Client: The target is a globin. Where does this 73-residue minibinder meet it?

Target sequence: MQETLYERLGGIFAIAAIVNHFSDALITNPVVGQHSANKALADWHNNSLANLPGLKWMRTLWVASITGGPYTYVGTKPDASPLGLQNAHARFKITSEEFDAVADELLKTLKIGKVGDKEIQEVMGAFAAHKNEVIAGSKI

Starting binder: SFSEDVVFKLAVEFIIIFLKIRGSFPSKEAAEDFKNKFKKDIPAAINKYKKKRYIIAYKALDENNLEKMKKLL

A model of the two together, with the target as the first chain:
């Protein structure tokens, strides 16, 4: 019986290590980080890093959930609707170029973590499947 | 793969976040279910790395003891 992608990635703590490196690399990424032309992204990365541990938590649980792990995606507050990627990204107005820069950073992180080629392809495919939802708030 | 020291530090930091926000889970049952999944993952790390600090982390999580968990950083 084939293991889930979650298990092949090494479980929750391995995913947390991937997410930690990825999230730190985004801080200085020229497209989406502290020097981003997108003022909301730049502002967040310059002035809201106290919230980064919570963001790493949410990202880790999201990855664990979409890869078949036993964890549910749990937000940090209750609301009347399911937490969707469109709502989470609406105020940032993420462009296609910004999404692709994030995807490139994720790919680099998976390679640094020596994740197998098959698992990399599956993670990147799952990430890319959410692109339209993430960029819905922008004109690209 | 990332080093064992990096994995341990990130495990502790991740558990600290859980301990801080567990009151915001949809129910006490949801928080306990989440905690039990974490408790399962720590024993696997104890067996793999044979480090006393994972035992301390397991006990701190079981006790919901945020300050004890923070001391592992």
């Amino acid at each position: 019986m084939q293991e889930t992608l979650y298990e092949r990635l090494g479980g929750i703590f391995a995913i947390a290590a991937i997410v930690n490196h990825f999230s730190d690399a985004l801080i200085t990424n020229p497209v989406v980080g502290q020097h981003s032309a997108n003022k909301a992204l730049a502002d967040w990365h310059n002035n809201s890093l106290a919230n980064l541990p919570g963001l790493k938590w949410m990202r880790t649980l999201w990855v664990a959930s979409i890869t078949g792990g036993p964890y549910t995606y749990v937000g940090t507050k209750p609301d009347a609707s399911p937490l969707g990627l469109q709502n989470a990204h609406a105020r940032f107005k993420i462009t296609s170029e910004e999404f692709d820069a994030v995807a490139d950073e994720l790919l680099k992180t998976l390679k640094i973590g020596k994740v197998g080629d098959k698992e990399i392809q599956e993670v990147m495919g799952a990430f890319a499947a959410h692109k339209n939802e993430v960029i819905a708030g922008s004109k690209i | 793969s990332f080093s064992e020291d990096v994995v341990f530090k990130l495990a502790v930091e991740f558990i600290i976040i859980f301990l801080k926000i567990r009151g915001s889970f949809p129910s006490k049952e949801a928080a306990e279910d989440f905690k039990n999944k974490f408790k399962k993952d720590i024993p696997a790390a104890i067996n793999k790395y044979k480090k006393k600090r994972y035992i301390i982390a397991y006990k701190a999580l079981d006790e919901n003891n945020l300050e004890k968990m923070k001391k592992l950083l």

Consultant: At a largely hydrophobic site formed by helices and neighbouring loops. The structures and binding effects are all computed, not measured, and may be mistaken.

Client: Binder Ile21 rests on target Trp57, and binder Phe38 on target Trp57 and Tyr71. Is a candidate with tryptophan in place of Ile21 and asparagine in place of Phe38 worth pursuing?

Consultant: No, it is predicted to bind worse, with no reliable placement on the target. Added bulk or lost hydrophobic packing could be responsible, but the effects cannot be separated.

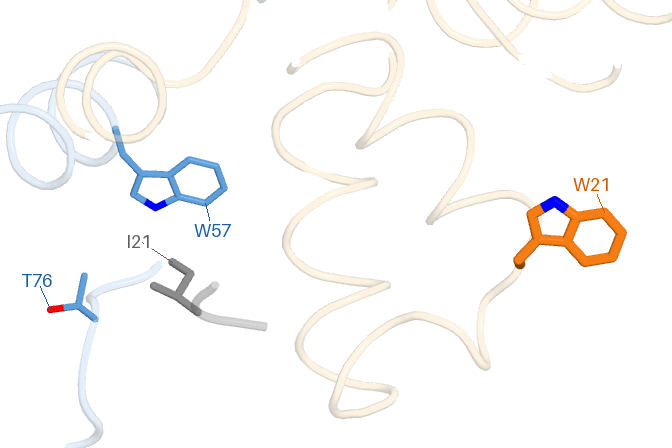
Tryptophan (orange) in place of Ile21 (gray), overlaid on the earlier pose, with target Trp57 and Thr76 (blue). Each close-up shows one of several predicted models, with close polar atoms joined by dashes; the discussion ignores those that don't recur across predictions.

Client: Does tryptophan in place of Phe38, alone, make the binder stick better?

Consultant: No, predicted binding is worse, and the pose is uncertain. The larger ring may not fit beside target Trp57 and Tyr71.

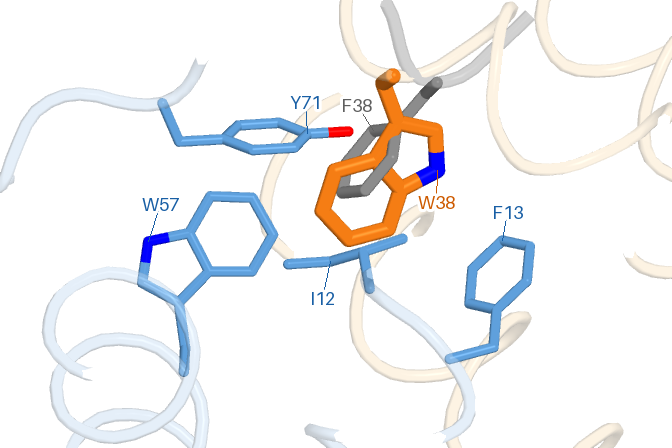
Tryptophan in place of Phe38, with target Ile12, Phe13, Trp57 and Tyr71.

Client: Does tyrosine in place of that same Phe38 enhance binding?

Consultant: No, it reduces predicted binding. No clear pose emerges, but the spot may be too tight or too nonpolar for an added hydroxyl.

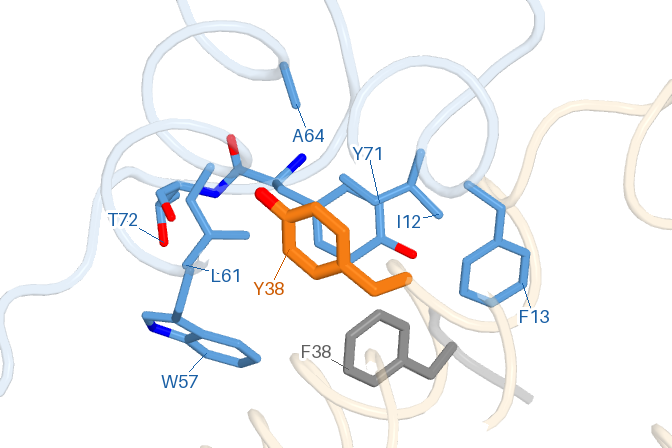
Tyrosine in place of Phe38, overlaid on the earlier pose, with target Phe13, Trp57 and Tyr71.

Client: Binder loop residue Phe25 touches target Val74. True or false: valine in place of Phe25 would outperform the baseline.

Consultant: False, it is expected to underperform, and its placement is unresolved. Valine may be too short to keep that contact.

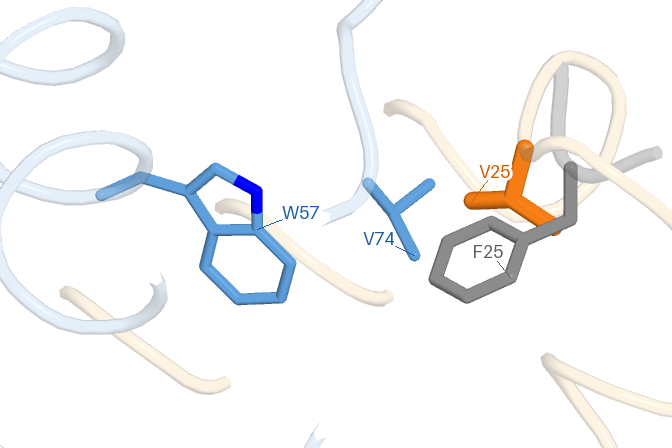
Valine in place of Phe25, overlaid on the earlier pose, with target Trp57 and Val74.

Client: Phe18, in the binder's first helix, lies against target Trp57. Is methionine in place of Phe18 worth pursuing?

Consultant: No, modelled binding is weaker, without a dependable pose. A flexible chain probably substitutes poorly for packing between rings.

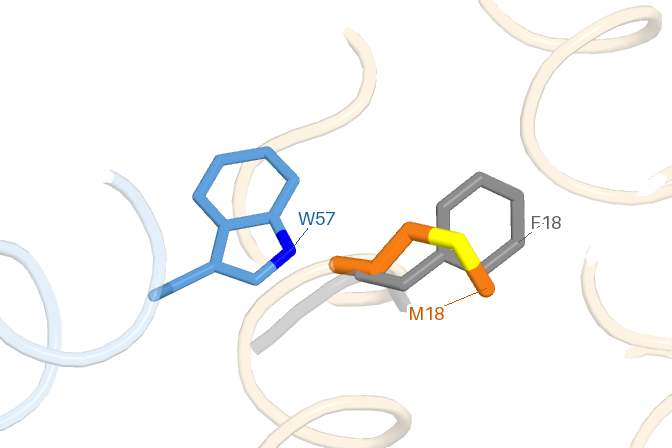
Methionine in place of Phe18, with target Trp57.

Client: The binder's Ser1 only grazes target Gly113 and Lys114. Does glutamine in place of Ser1 tighten binding?

Consultant: No, predicted binding stays roughly where it is, so the start remains the baseline. Gln1 forms a backbone-to-backbone hydrogen bond with target Gly113, which needs no particular side chain.

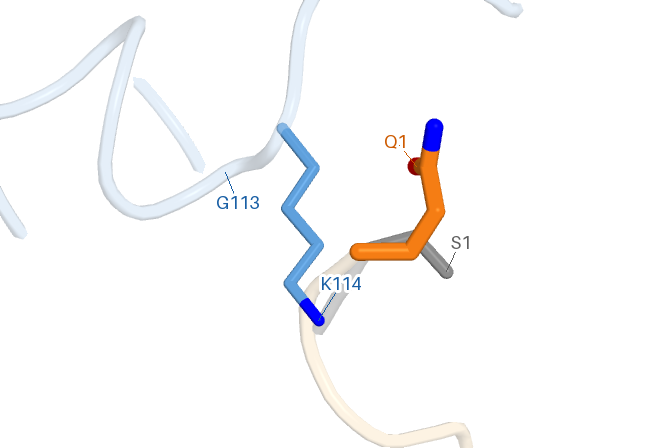
Glutamine in place of Ser1, with target Gly113 and Lys114.

Client: Binder Leu10 meets target Ala17 and Asn20. Does proline in place of Leu10 enhance binding?

Consultant: No, it lowers predicted binding and leaves the pose in doubt. Proline lacks a backbone amide hydrogen and likely disrupts the first helix.

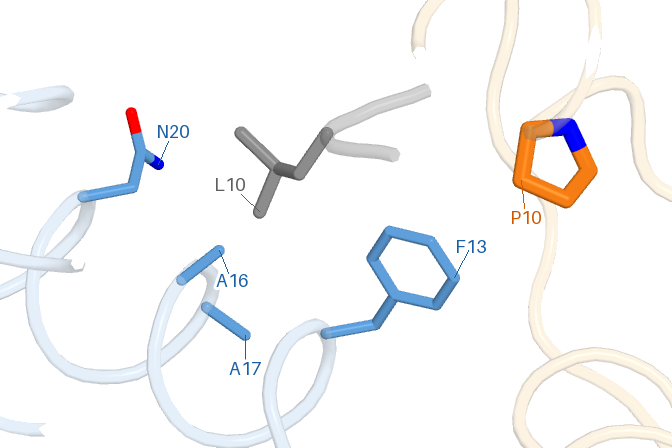
Proline in place of Leu10, overlaid on the earlier pose, with target Ala17 and Asn20.

Client: Asp41, in the binder's second helix, touches target Ile12 and Phe13 and hydrogen-bonds to Tyr71. True or false: glycine in place of Asp41 would beat the baseline.

Consultant: False, it is predicted to fall short, with no settled pose. Glycine removes the side chain and may also loosen the helix.

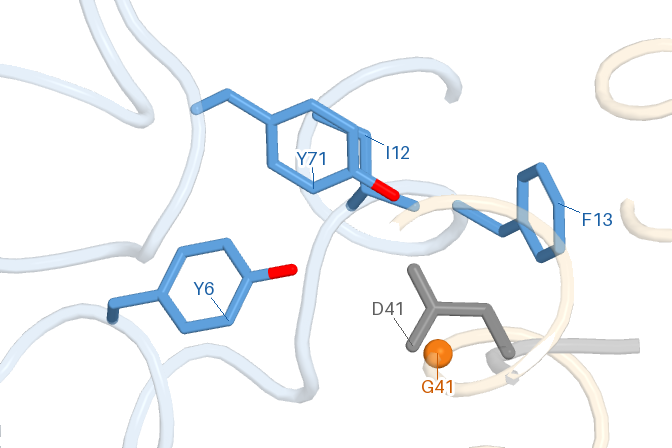
Glycine in place of Asp41, overlaid on the earlier pose, with target Ile12, Phe13 and Tyr71.

Client: Is leucine in place of Phe38, the ring against target Trp57 and Tyr71, worth pursuing?

Consultant: Yes, it is predicted to bind far better and becomes the baseline. Leu38 contacts target Phe13 and Tyr71, and its backbone hydrogen-bonds to Tyr71. A smaller, still hydrophobic side chain probably lets the helix seat better.

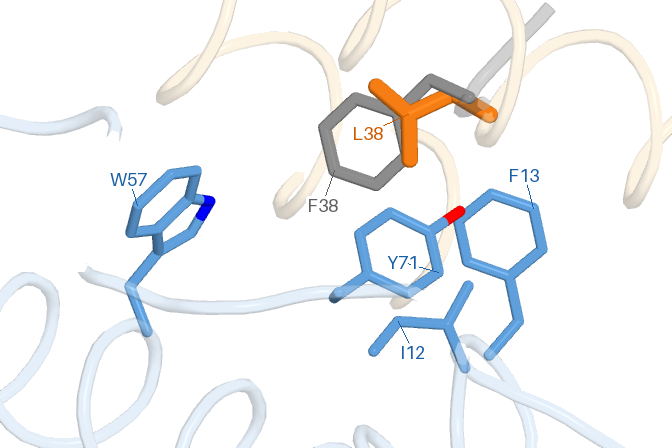
Leucine in place of Phe38, with target Ile12, Phe13, Trp57 and Tyr71.

Client: One turn away, binder Phe34 touches target Trp57, Leu61 and Tyr71. Does tryptophan in place of Phe34 improve the grip?

Consultant: No, predicted binding worsens. Trp34 keeps those partners, reaches target Val74 and hydrogen-bonds to the backbone of target Thr72, so the contacts do not explain the loss.

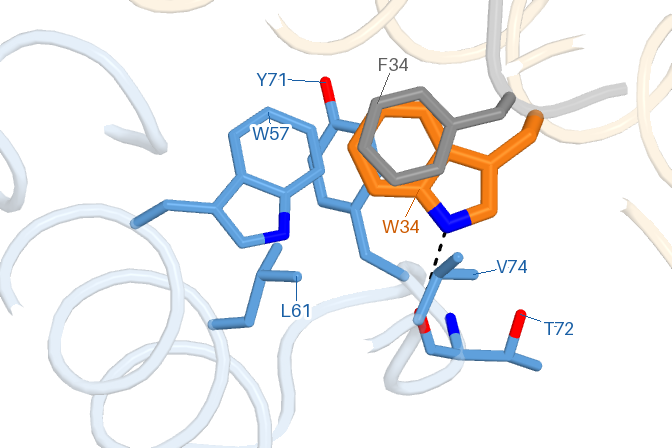
Tryptophan in place of Phe34, with target Trp57, Leu61, Tyr71, Thr72 and Val74.

Client: Binder Phe14 sits among target Ile12, Phe13, Trp57, Thr60 and Leu61, its backbone hydrogen-bonded to Trp57. Does glutamate in place of Phe14 enhance binding?

Consultant: No, it sharply reduces predicted binding, and no trustworthy pose remains. Burying a charge in this mostly nonpolar pocket is probably costly.

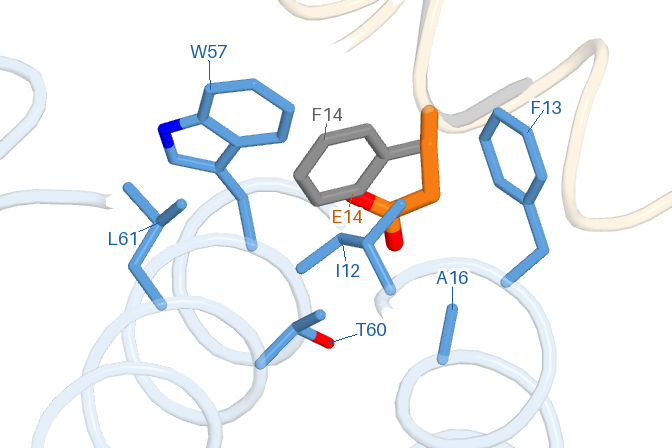
Glutamate in place of Phe14, with target Ile12, Phe13, Trp57, Thr60 and Leu61.

Client: Binder Ile15 touches target Phe13, while Tyr54, in the binder's third helix, has no lasting target contact. True or false: valine in place of Ile15 with tryptophan in place of Tyr54 would outperform the baseline.

Consultant: True, predicted binding improves, and both replacements carry forward. Val15 makes no consistent contact, Trp54 meets target Phe13, and binder Phe25 regains target Val74. Tryptophan may take over covering Phe13, but neither replacement can be credited alone.

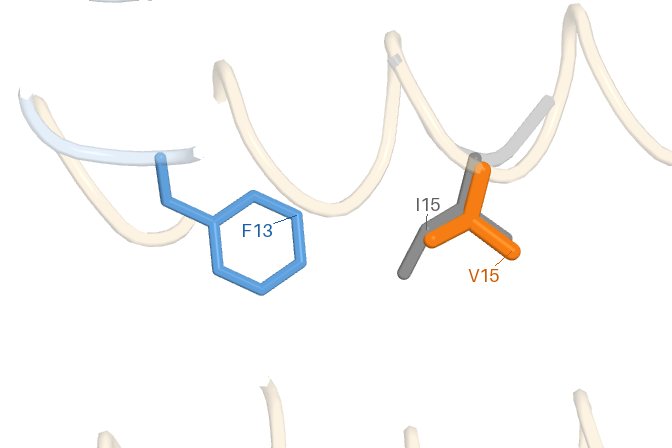
Valine in place of Ile15, with target Phe13.

Client: Binder loop residue Phe2 nestles against target Ala17, Ile18, His21 and Gly113. Is valine in place of Phe2 worth pursuing?

Consultant: No, this candidate is predicted to bind far worse. Val2 merely brushes target Ala17, and binder Ser1 loses a backbone hydrogen bond to target Gly113, though binder Ile17 gains target Pro53. Valine seems too small to anchor this end.

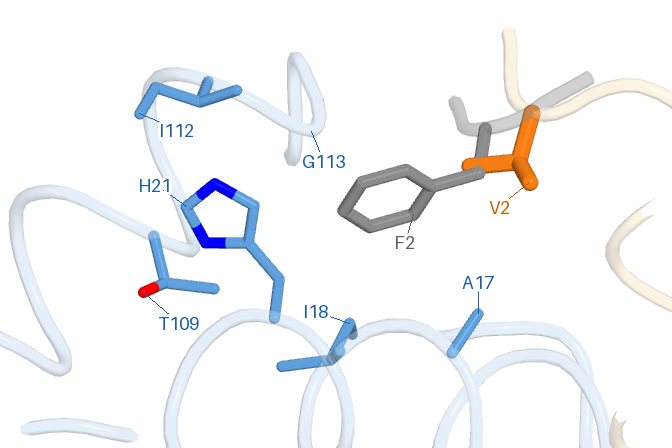
Valine in place of Phe2, with target Ala17, Ile18, His21 and Gly113.

Client: Does alanine in place of Leu10, which leans on target Ala17 and Asn20, make the binder stick better?

Consultant: Yes, it improves predicted binding and joins the baseline. Ala10 lies against target Ala16 and Ala17, although binder Asp41 loses a hydrogen bond to target Tyr6. A small, helix-favoring residue plausibly fits this alanine patch more closely.

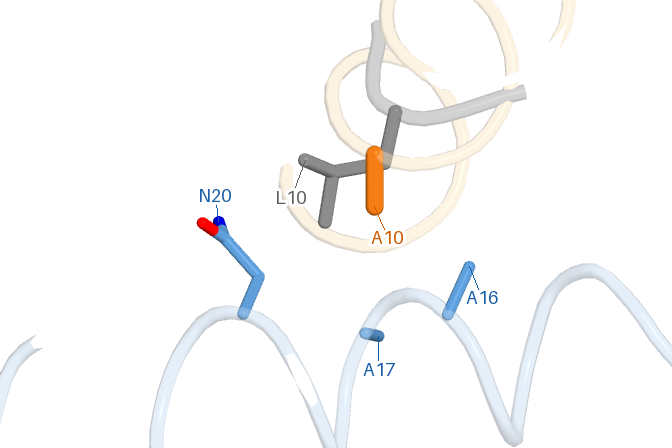
Alanine in place of Leu10, with target Ala16, Ala17 and Asn20.

Client: Binder Ser1 skims target Gly113 and Lys114. Binder Lys37 contacts target Pro70 and Tyr71, its backbone hydrogen-bonded to Tyr71. Does methionine in place of Ser1 with leucine in place of Lys37 enhance binding?

Consultant: No, computed binding drops steeply, with no convincing pose. Leucine may fit the target loop less well than lysine's long chain, but either replacement could be responsible.

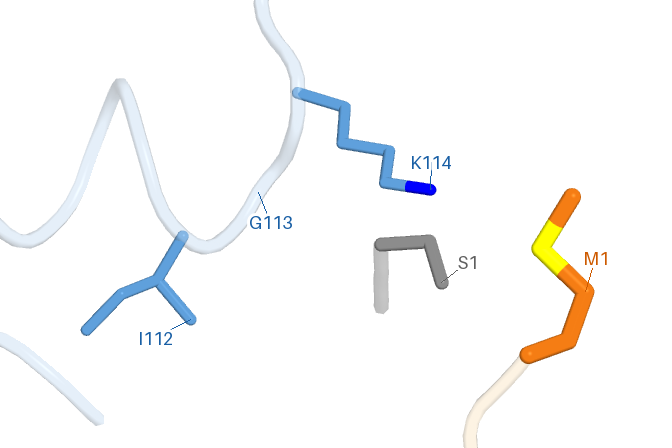
Methionine in place of Ser1, overlaid on the earlier pose, with target Ile112, Gly113 and Lys114.

Client: Binder Phe2 now touches target Ala17, Ile18, His21, Ile112 and Gly113. True or false: tyrosine in place of Phe2 would outperform the baseline.

Consultant: False, the prediction is a near tie, so Phe2 stays. Tyr2 gives up target His21 but hydrogen-bonds to the backbone of target Thr109. The shared aromatic ring probably matters most.

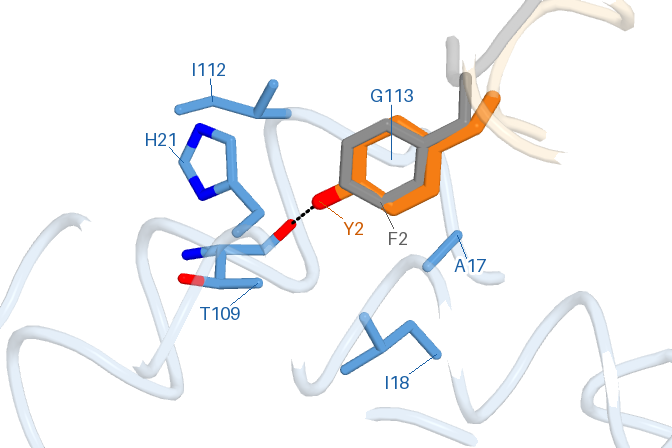
Tyrosine in place of Phe2, with target Ala17, Ile18, His21, Thr109, Ile112 and Gly113.

Client: Which candidate is best overall?

Consultant: The one carrying Ala10, Val15, Leu38 and Trp54, predicted to bind far better than the start.

Its sequence: SFSEDVVFKAAVEFVIIFLKIRGSFPSKEAAEDFKNKLKKDIPAAINKYKKKRWIIAYKALDENNLEKMKKLL

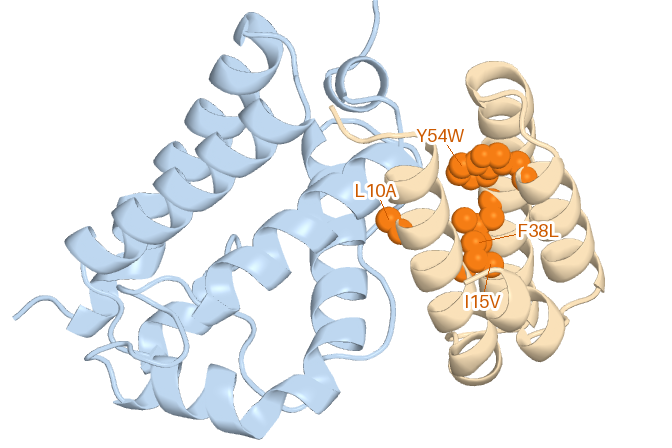
The final complex, with the target pale blue, the binder pale orange and side chains that differ from the start as orange spheres.

Client: What does this target want from a binder?

Consultant: The predictions favor well-fitted hydrophobic packing around target Phe13, Trp57 and Tyr71. Binder Phe14, Ile17, Phe18, Ile21 and Phe34 surround Trp57, while binder Val7, Ala11, Leu38, Ile42 and Trp54 cover Phe13. Binder Asp41 and the backbones of Lys37 and Leu38 hydrogen-bond to Tyr71.

On the binder, they favor an aromatic ring at position 2, small alanine at 10, phenylalanine at 14, 18, 25 and 34, leucine over an aromatic at 38, and Val15 together with Trp54. They disfavor a negative charge at 14, extra bulk at 34 or 38, shrinking 2 or 25 to valine, and helix breakers at 10 or 41.